# Side-chain substitutions in a minibinder against ribosomal protein bS6

A methionine lies exposed on a β-strand of small ribosomal subunit protein bS6 from Elusimicrobium minutum, offering a flexible, nonpolar side chain to any partner that covers the sheet. Aliphatic and aromatic residues extend this surface, and charged side chains and a loop border it. An 83-residue minibinder directed at this site was varied one substitution at a time, each made on the best design so far, here called the working design. All structures and effects on binding described here were predicted by computation, and none is an experimental observation.

Target sequence: MRTYETVTILKPQLSDNEVAEFLNSAKEFITKAGGEIVSEEKLGRRRFTHEIDHVRDGFYVYLKFRALPAFVKSWDEMAKLNEQILRSIVMLSIEIKAKAQTVK

Starting binder sequence: MNFAGKSFDEVIEEFKKLLISEFGISKNSPEFKGFEKWVERMKKDPPKDRALYDYIKKGKKVKSDQEAYILFQILFLEFFLLQ

Predicted starting complex, target first:
Amino acid sequence: MRTYETVTILKPQLSDNEVAEFLNSAKEFITKAGGEIVSEEKLGRRRFTHEIDHVRDGFYVYLKFRALPAFVKSWDEMAKLNEQILRSIVMLSIEIKAKAQTVK
Amino acid sequence: MNFAGKSFDEVIEEFKKLLISEFGISKNSPEFKGFEKWVERMKKDPPKDRALYDYIKKGKKVKSDQEAYILFQILFLEFFLLQ
């Protein structure tokens, strides 16, 4: 089991209820794979970068969770197929990366 | 590492290291150079409708490693994944 963090950008058209349903489904997806939820946050609606020719919004959500390393690929595959997700990234938690980097 | 108390510039230098070590993005690549130019533009003209203004213009420091990592993920998504 390792600790991971994700920032996932959802379509701006989602209602507050639909965002809550997404978070519940995402948490269930993690726990059914034997993972644990550490924390979650709704980071809110944010405008995208100012350097791009168009401005778009997204609803940003954050999850910190524990899972087997193999789950990261399952998350990435789910994210590619999920119509509500614009983009998603999963990373090893900074605590684990910092300890590994320090030991090196 | 320990990001608490670090400036925007210090955090960006660490993010550049992560791009190389964790994402395999070469320092000489168009992607890496593009990220650097994008950050330079934000520093010259930070968007006022984003919290980045406080980091860039007001000298706000990152409060924790979690805040830094959330910031990295946001910047990565916006530059590399939301073309």
């Amino acid at each position: 089991m390792r600790t991971y963090e994700t920032v996932t950008i959802l379509k701006p058209q989602l209602s507050d209820n639909e965002v809550a349903e997404f978070l519940n489904s995402a948490k269930e997806f993690i726990t059914k794979a034997g993972g644990e939820i550490v924390s979650e946050e709704k980071l809110g609606r944010r405008r995208f970068t100012h350097e791009i020719d168009h401005v778009r919004d997204g609803f940003y959500v954050y999850l910190k969770f524990r899972a087997l390393p193999a789950f990261v690929k399952s998350w990435d595959e789910m994210a590619k197929l999920n119509e509500q997700i614009l983009r998603s990234i999963v990373m090893l938690s900074i605590e684990i990366k910092a300890k590994a980097q320090t030991v090196k | 590492m320990n990001f608490a108390g670090k400036s925007f510039d210090e955090v960006i230098e660490e993010f550049k290291k992560l791009l190389i070590s964790e994402f395999g993005i070469s320092k000489n690549s168009p992607e890496f150079k593009g990220f650097e130019k994008w950050v330079e533009r934000m520093k010259k003209d930070p968007p006022k409708d984003r919290a980045l203004y406080d980091y860039i213009k007001k000298g706000k420091k990152v409060k924790s490693d979690q805040e830094a990592y959330i910031l990295f993920q946001i910047l990565f998504l916006e530059f590399f994944l939301l073309q």

In the starting model, binder helix 4 lay across the target's sheet, running from target Y62 and M91 towards I9 and R87. Binder helices 1 and 2 contributed F23 and W38, respectively.

## Design 1: F79W

Binder F79, in helix 4, had no persistent contact with the target and was enlarged to tryptophan. The substitution was predicted to destabilize the complex. No reliable binding pose emerged, so contacts could not explain the result, although the larger ring may have disturbed the binder's own packing.

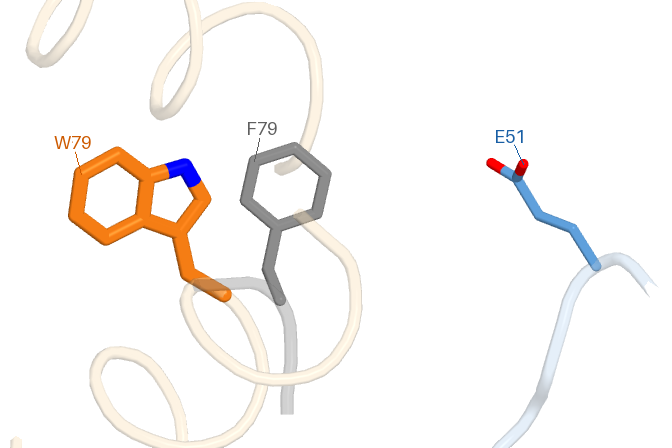
F79W near target E51, with the old side chain in gray, the new one in orange and the target residue in blue. These views use one predicted model apiece and draw its polar contacts as dashes; a bond that most other predictions lack is treated as absent in the text.

## Design 2: I70L

In helix 4, binder I70 rested against target Y62 and was exchanged for its isomer, leucine. A less stable complex was predicted, and the binder could not be placed with confidence. Since size and hydrophobicity hardly changed, the branching of isoleucine probably fitted the tyrosine ring better.

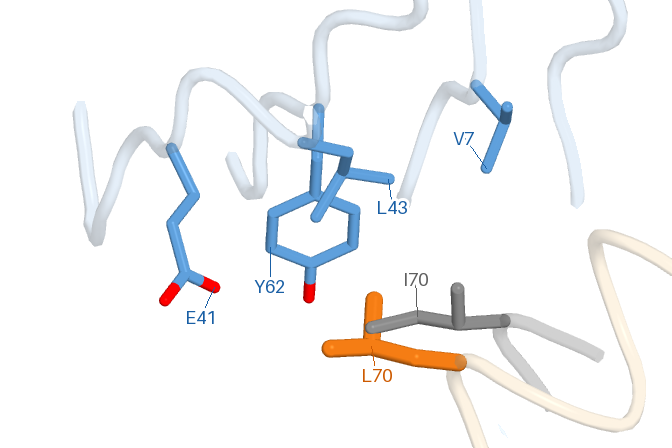
I70L with target V7, E41, L43 and Y62.

## Design 3: F76L

Leucine replaced binder F76, a helix 4 residue lying against target I89. This was predicted to destabilize the complex, and the binding geometry became uncertain. Leucine remains hydrophobic but lacks the broad face of a ring, which may have been needed to cover the target isoleucine.

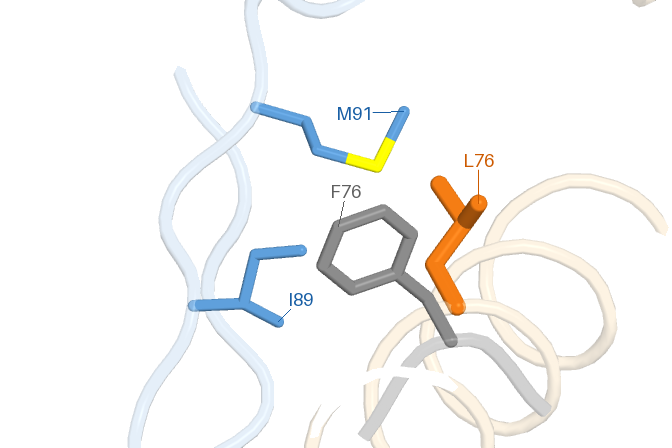
F76L beside target I89 and M91.

## Design 4: F23P

From helix 1, binder F23 reached target I89 and M91. Its replacement by proline was predicted to lower the stability of the complex, and no dependable pose was obtained. Proline removes the aromatic ring and cannot donate a helical backbone hydrogen bond, so either lost packing or a distorted helix could have been responsible.

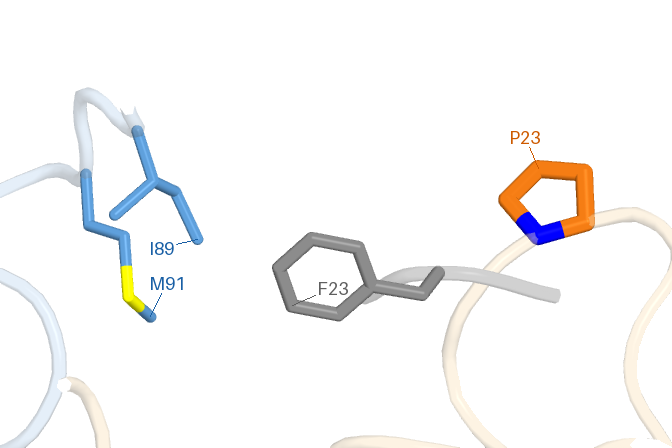
F23P laid onto the earlier design's pose, with target I89 and M91.

## Design 5: W38N

Binder W38 in helix 2, which met T49 in the target's loop, was changed to asparagine. The model predicted destabilization, leaving the starting sequence as the working design. The variant's position on the target was unresolved, but a small polar amide plausibly could not replace the packing surface of an indole.

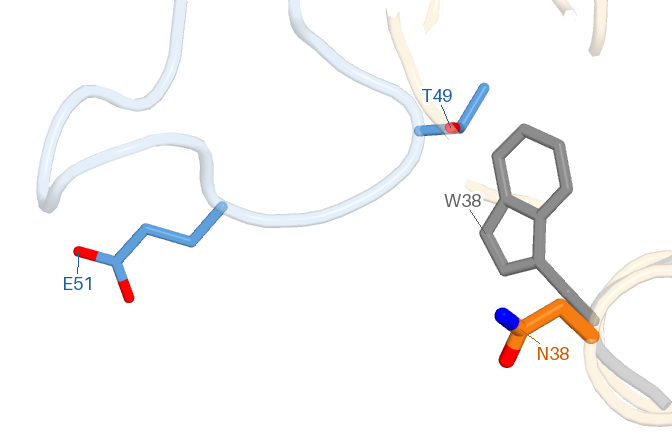
W38N with target T49 and E51.

## Design 6: Y69M

Methionine was introduced at binder Y69, a helix 4 residue in contact with target E5, M91 and I94. The substitution was predicted to stabilize the complex and entered the working design. M69 still lay against target E5 and M91, though not I94 in this model. The gain therefore seemed to reflect fit, with a flexible chain settling beside the target methionine more easily than a rigid phenol.

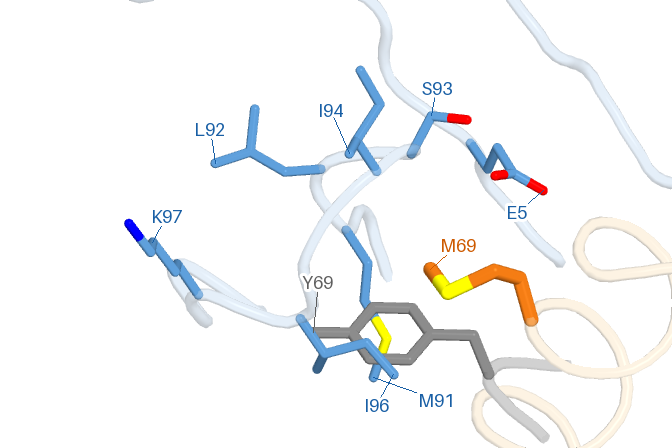
Y69M among target E5, M91, L92, S93, I94, I96 and K97.

## Design 7: L82V

At the end of helix 4, binder L82 touched target I9 and F48 and was shortened to valine. The predicted effect was destabilizing, so leucine stayed. V82 had left both partners and only grazed target E51, suggesting that it was too short to reach the hydrophobic patch.

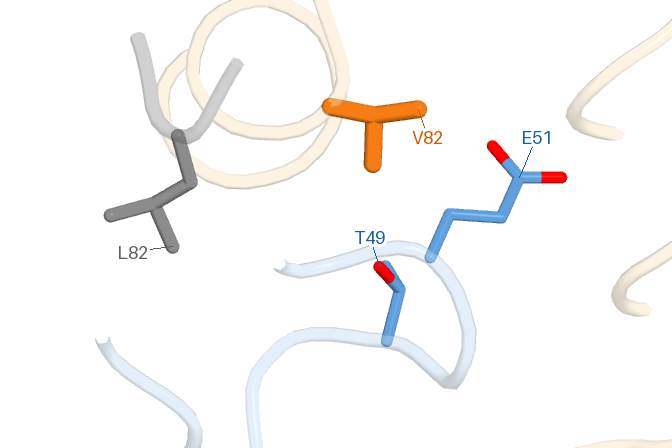
L82V with target T49 and E51, the old binder laid onto the new pose.

## Design 8: Q73V

Binder Q73, midway along helix 4, contacted target E5, T6, V7, I89 and M91 and formed a hydrogen bond to the backbone of V7. Valine in its place was predicted to destabilize the complex and was not retained. Although no trustworthy pose was available, valine has neither the reach nor the amide of glutamine and presumably could not satisfy the target backbone.

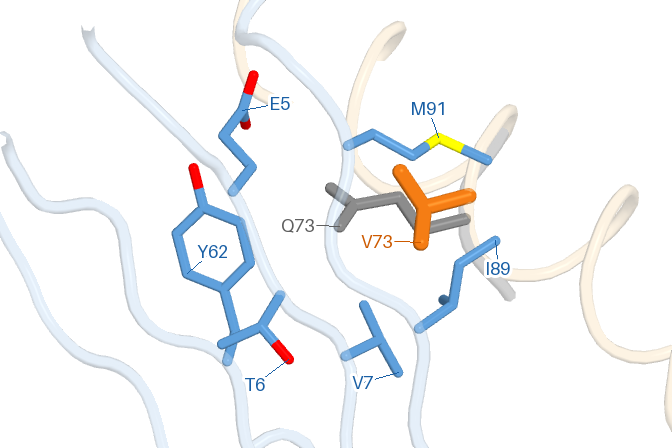
Q73V with target E5, T6, V7, Y62, I89 and M91.

## Design 9: F76Y

Binder F76, still resting on target I89, received a hydroxyl group through substitution to tyrosine. The complex was predicted to become more stable, and Y76 joined M69 in the working design. The new ring covered the same target residue with no evident hydrogen bond across the interface, leaving the gain unexplained by contacts. Together with F76L, the result suggested a preference for an aromatic side chain here.

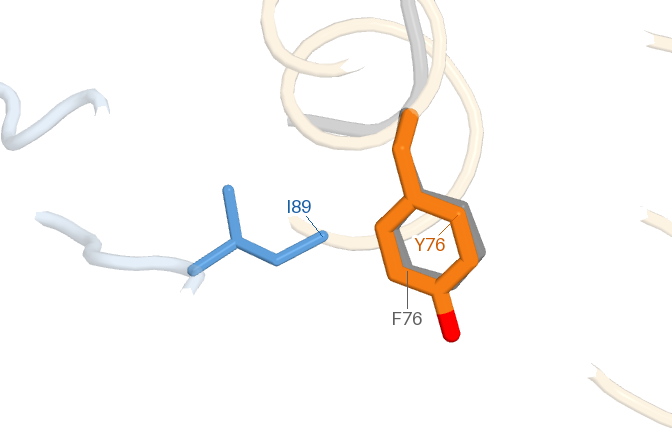
F76Y beside target I89.

## Design 10: L82V

Valine was again substituted for binder L82, which in the current working design contacted target I9, F48 and R87. This time it was predicted to destabilize the complex strongly, and leucine was kept. V82 lay against target H50 instead, while binder D49 gained a salt bridge to target R47 and binder A51 met target R46. These additions apparently could not compensate for the loss of leucine's packing.

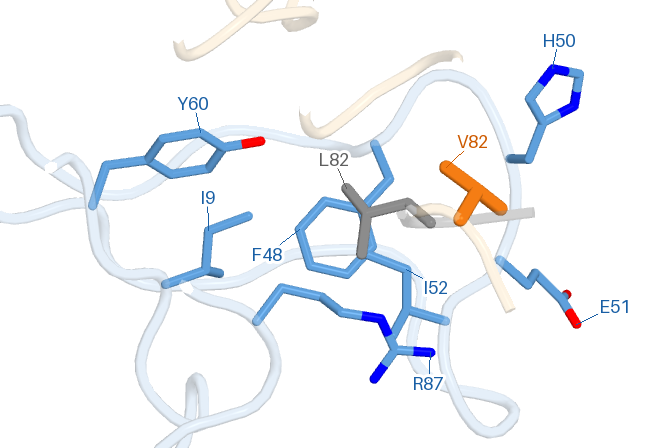
L82V with target I9, F48, H50, E51, I52, Y60 and R87.

## Design 11: F72D

Aspartate replaced binder F72, a helix 4 residue that only brushed target I94. Severe destabilization was predicted, with no credible pose, and the variant was set aside. So light a contact hardly accounted for the effect. The ring may have supported the binder's fold, or the new charge may have been poorly tolerated in nonpolar surroundings.

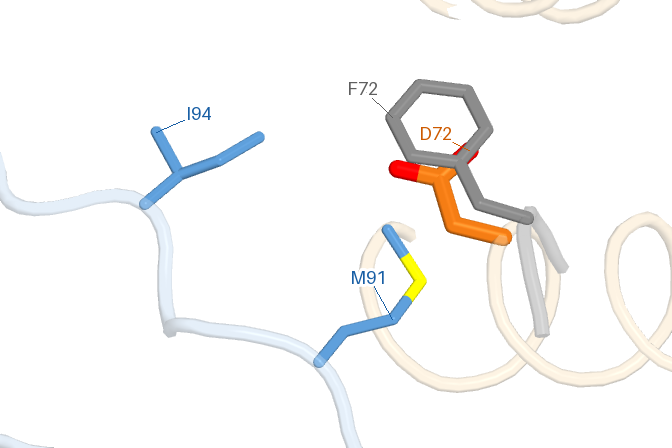
F72D laid onto the earlier design's pose, with target M91 and I94.

## Design 12: M1I

The binder's N-terminal loop residue, M1, leaned on target I94 and was changed to isoleucine. This was predicted to destabilize the complex, so methionine remained. I1 made only a glancing contact with target I96, and its β-branched shape may have been awkward at this edge of the interface.

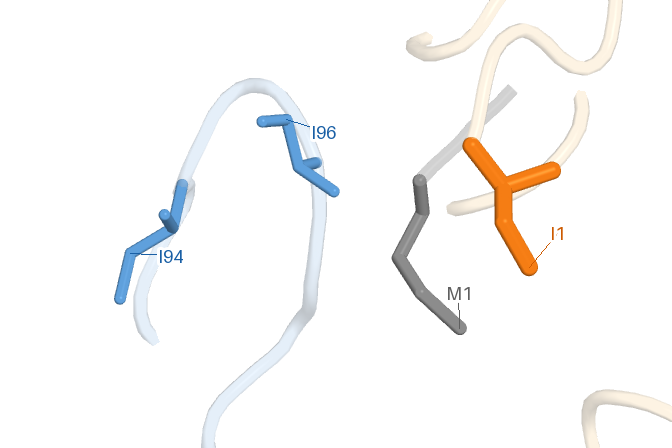
M1I near target I94 and I96.

## Design 13: R50S

Binder R50, a loop residue in marginal contact with target R46, was reduced to serine. The substitution was predicted to stabilize the complex greatly and was carried forward. S50 itself only skimmed target R46, R47 and T49, but a hydrogen bond formed between the backbones of binder D49 and target R47. Binder E78 also bonded to the backbone of target T49, and binder F72 settled onto target I94. Removing a bulky positive side chain from beside the target's arginines probably allowed the loop to approach more closely.

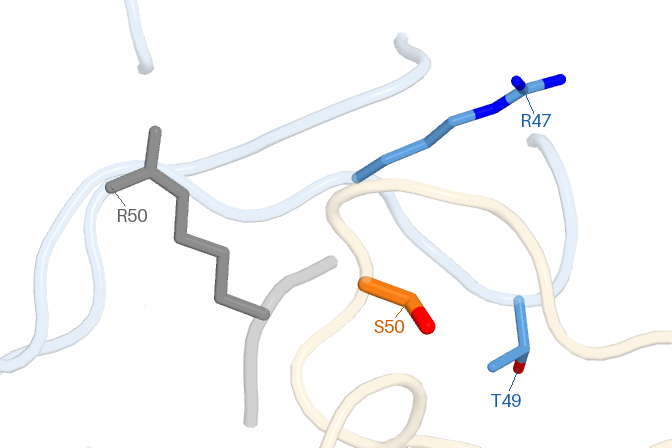
R50S with target R47 and T49, the old binder laid onto the new pose.

## Design 14: M1Q

Glutamine was placed at binder M1, which again lay against target I94. Predicted stability was essentially unchanged, and the working design kept methionine. Q1 had no lasting target contact, so that packing appeared dispensable. The earlier penalty for isoleucine thus more likely arose from its shape, as glutamine and methionine are both unbranched near the backbone.

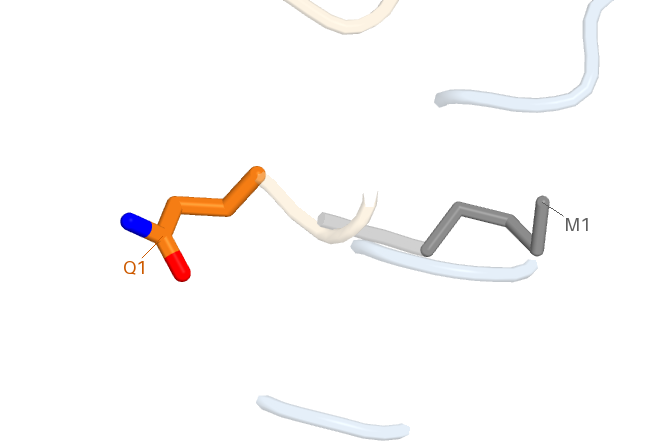
M1Q, the old binder laid onto the new pose, with no target residue close enough to be drawn.

## Design 15: S50T

Binder S50, lightly touching target R46, R47 and T49, was changed to threonine. The complex was predicted to be about as stable as before, and serine was retained. T50 sat more firmly against target R47 and T49, while binder M1 lost target I94 and binder P47 lost target T49. The loop seemed to accommodate either small hydroxyl-bearing residue.

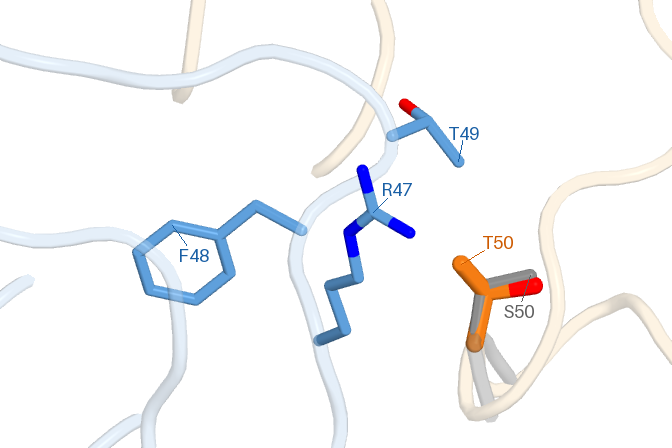
S50T with target R47, F48 and T49.

## Design 16: S50M

The same binder serine, with its faint contacts to target R46, R47 and T49, was next lengthened to methionine. The prediction was a destabilized complex, and the substitution was dropped. M50 lay on target T49 and binder W38 gained a hydrogen bond to it, but binder E78 lost packing and a hydrogen bond there. A long side chain, even without arginine's charge, may have crowded this junction.

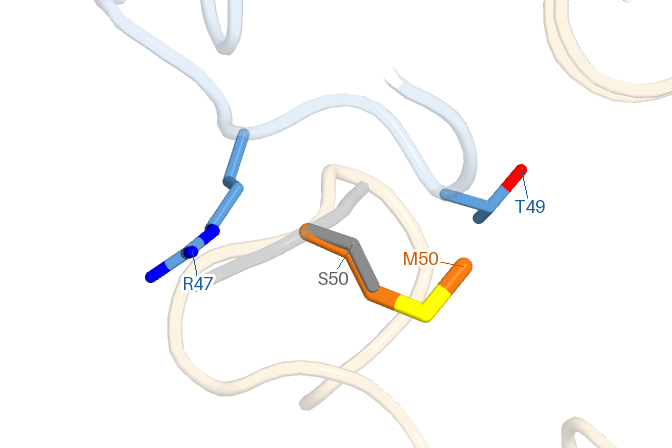
S50M beside target R47 and T49.

## Design 17: M42L

In helix 2, binder M42 contacted target T49 and was replaced by leucine. No appreciable change in stability was predicted, so the working design stood. L42 preserved the contact, suggesting that either medium-sized hydrophobic side chain could serve.

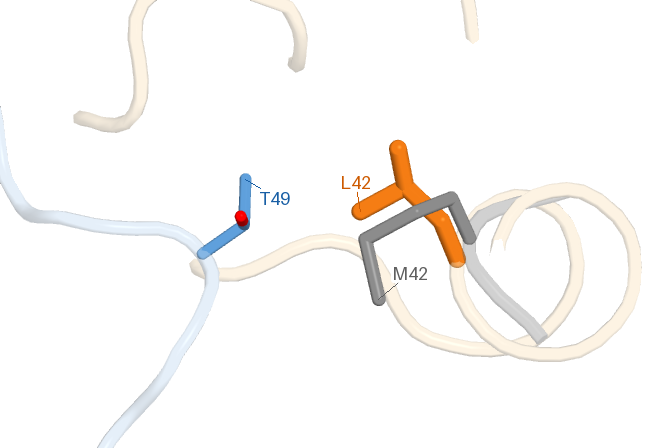
M42L next to target T49.

## Design 18: L81W

Binder L81, near the end of helix 4, made a backbone hydrogen bond to target R87. Tryptophan at this position was predicted to destabilize the complex and was not adopted. W81 spread over target R87, S88 and I89 without that bond, and binder W38 reached target H50. However, binder L82 lost target I9 and R87, and binder Q83 lost target H50. The indole probably gained its own packing by displacing the end of the helix.

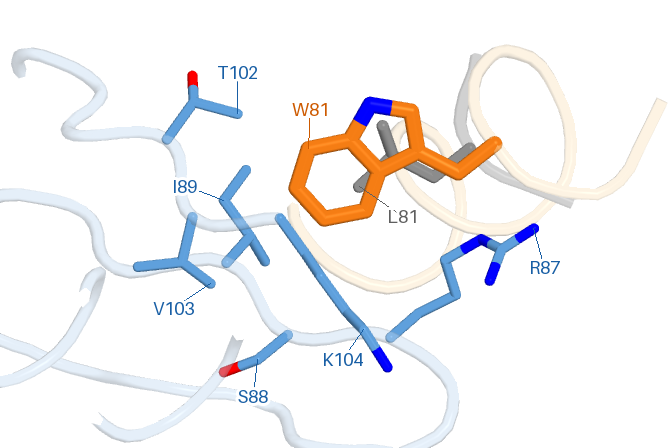
L81W with target R87, S88, I89, T102, V103 and K104.

## The final design: R50S, Y69M and F76Y

Design 13 was the best overall. It combined R50S, Y69M and F76Y and was predicted to form a far more stable complex than the starting binder, with a confidently modelled interface.

Final binder sequence: MNFAGKSFDEVIEEFKKLLISEFGISKNSPEFKGFEKWVERMKKDPPKDSALYDYIKKGKKVKSDQEAMILFQILYLEFFLLQ

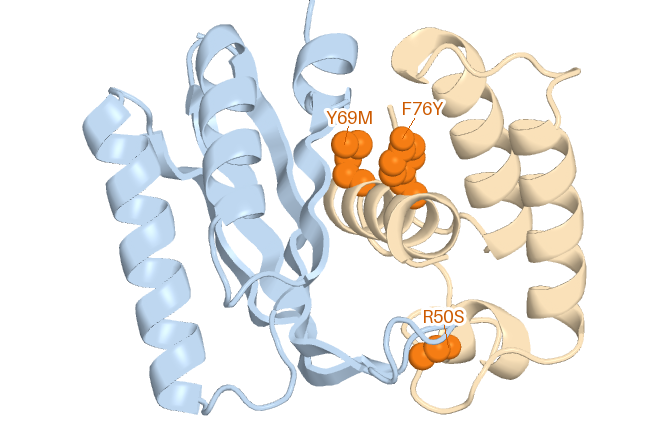
The whole final complex, with the target in pale blue, the binder in pale orange and the side chains that differ from the start as orange spheres.

## What the predictions favored at this site

The modelled interface rested mainly on binder helix 4. At its center, Q73 hydrogen-bonded to the backbone of target T6 and V7. Around it, the predictions favored a flexible methionine at binder position 69 against target M91, isoleucine at 70 against target Y62, and an aromatic ring at 76, preferably tyrosine, over target I89. Leucine at 82 supplied the reach to target I9 and F48. Binder L77 packed on the sheet and binder E78 bonded to target T49 and Y60, although neither was varied.

Beside target R46, R47 and T49, the predictions favored serine or threonine at binder position 50 over arginine or methionine, apparently leaving room for the backbones to pair. Binder position 42 accepted methionine or leucine, and position 1 accepted methionine or glutamine but fared worse with isoleucine.

The substitutions to avoid in the binder were those that replaced the rings of F23, W38 and F72 with proline or small polar residues, shortened Q73 or L82 to valine, or introduced tryptophan at 79 or 81. Overall, predicted stability was best served by a closely fitted hydrophobic helix with a central polar anchor, flanked by a loop free of bulk next to the target's arginines.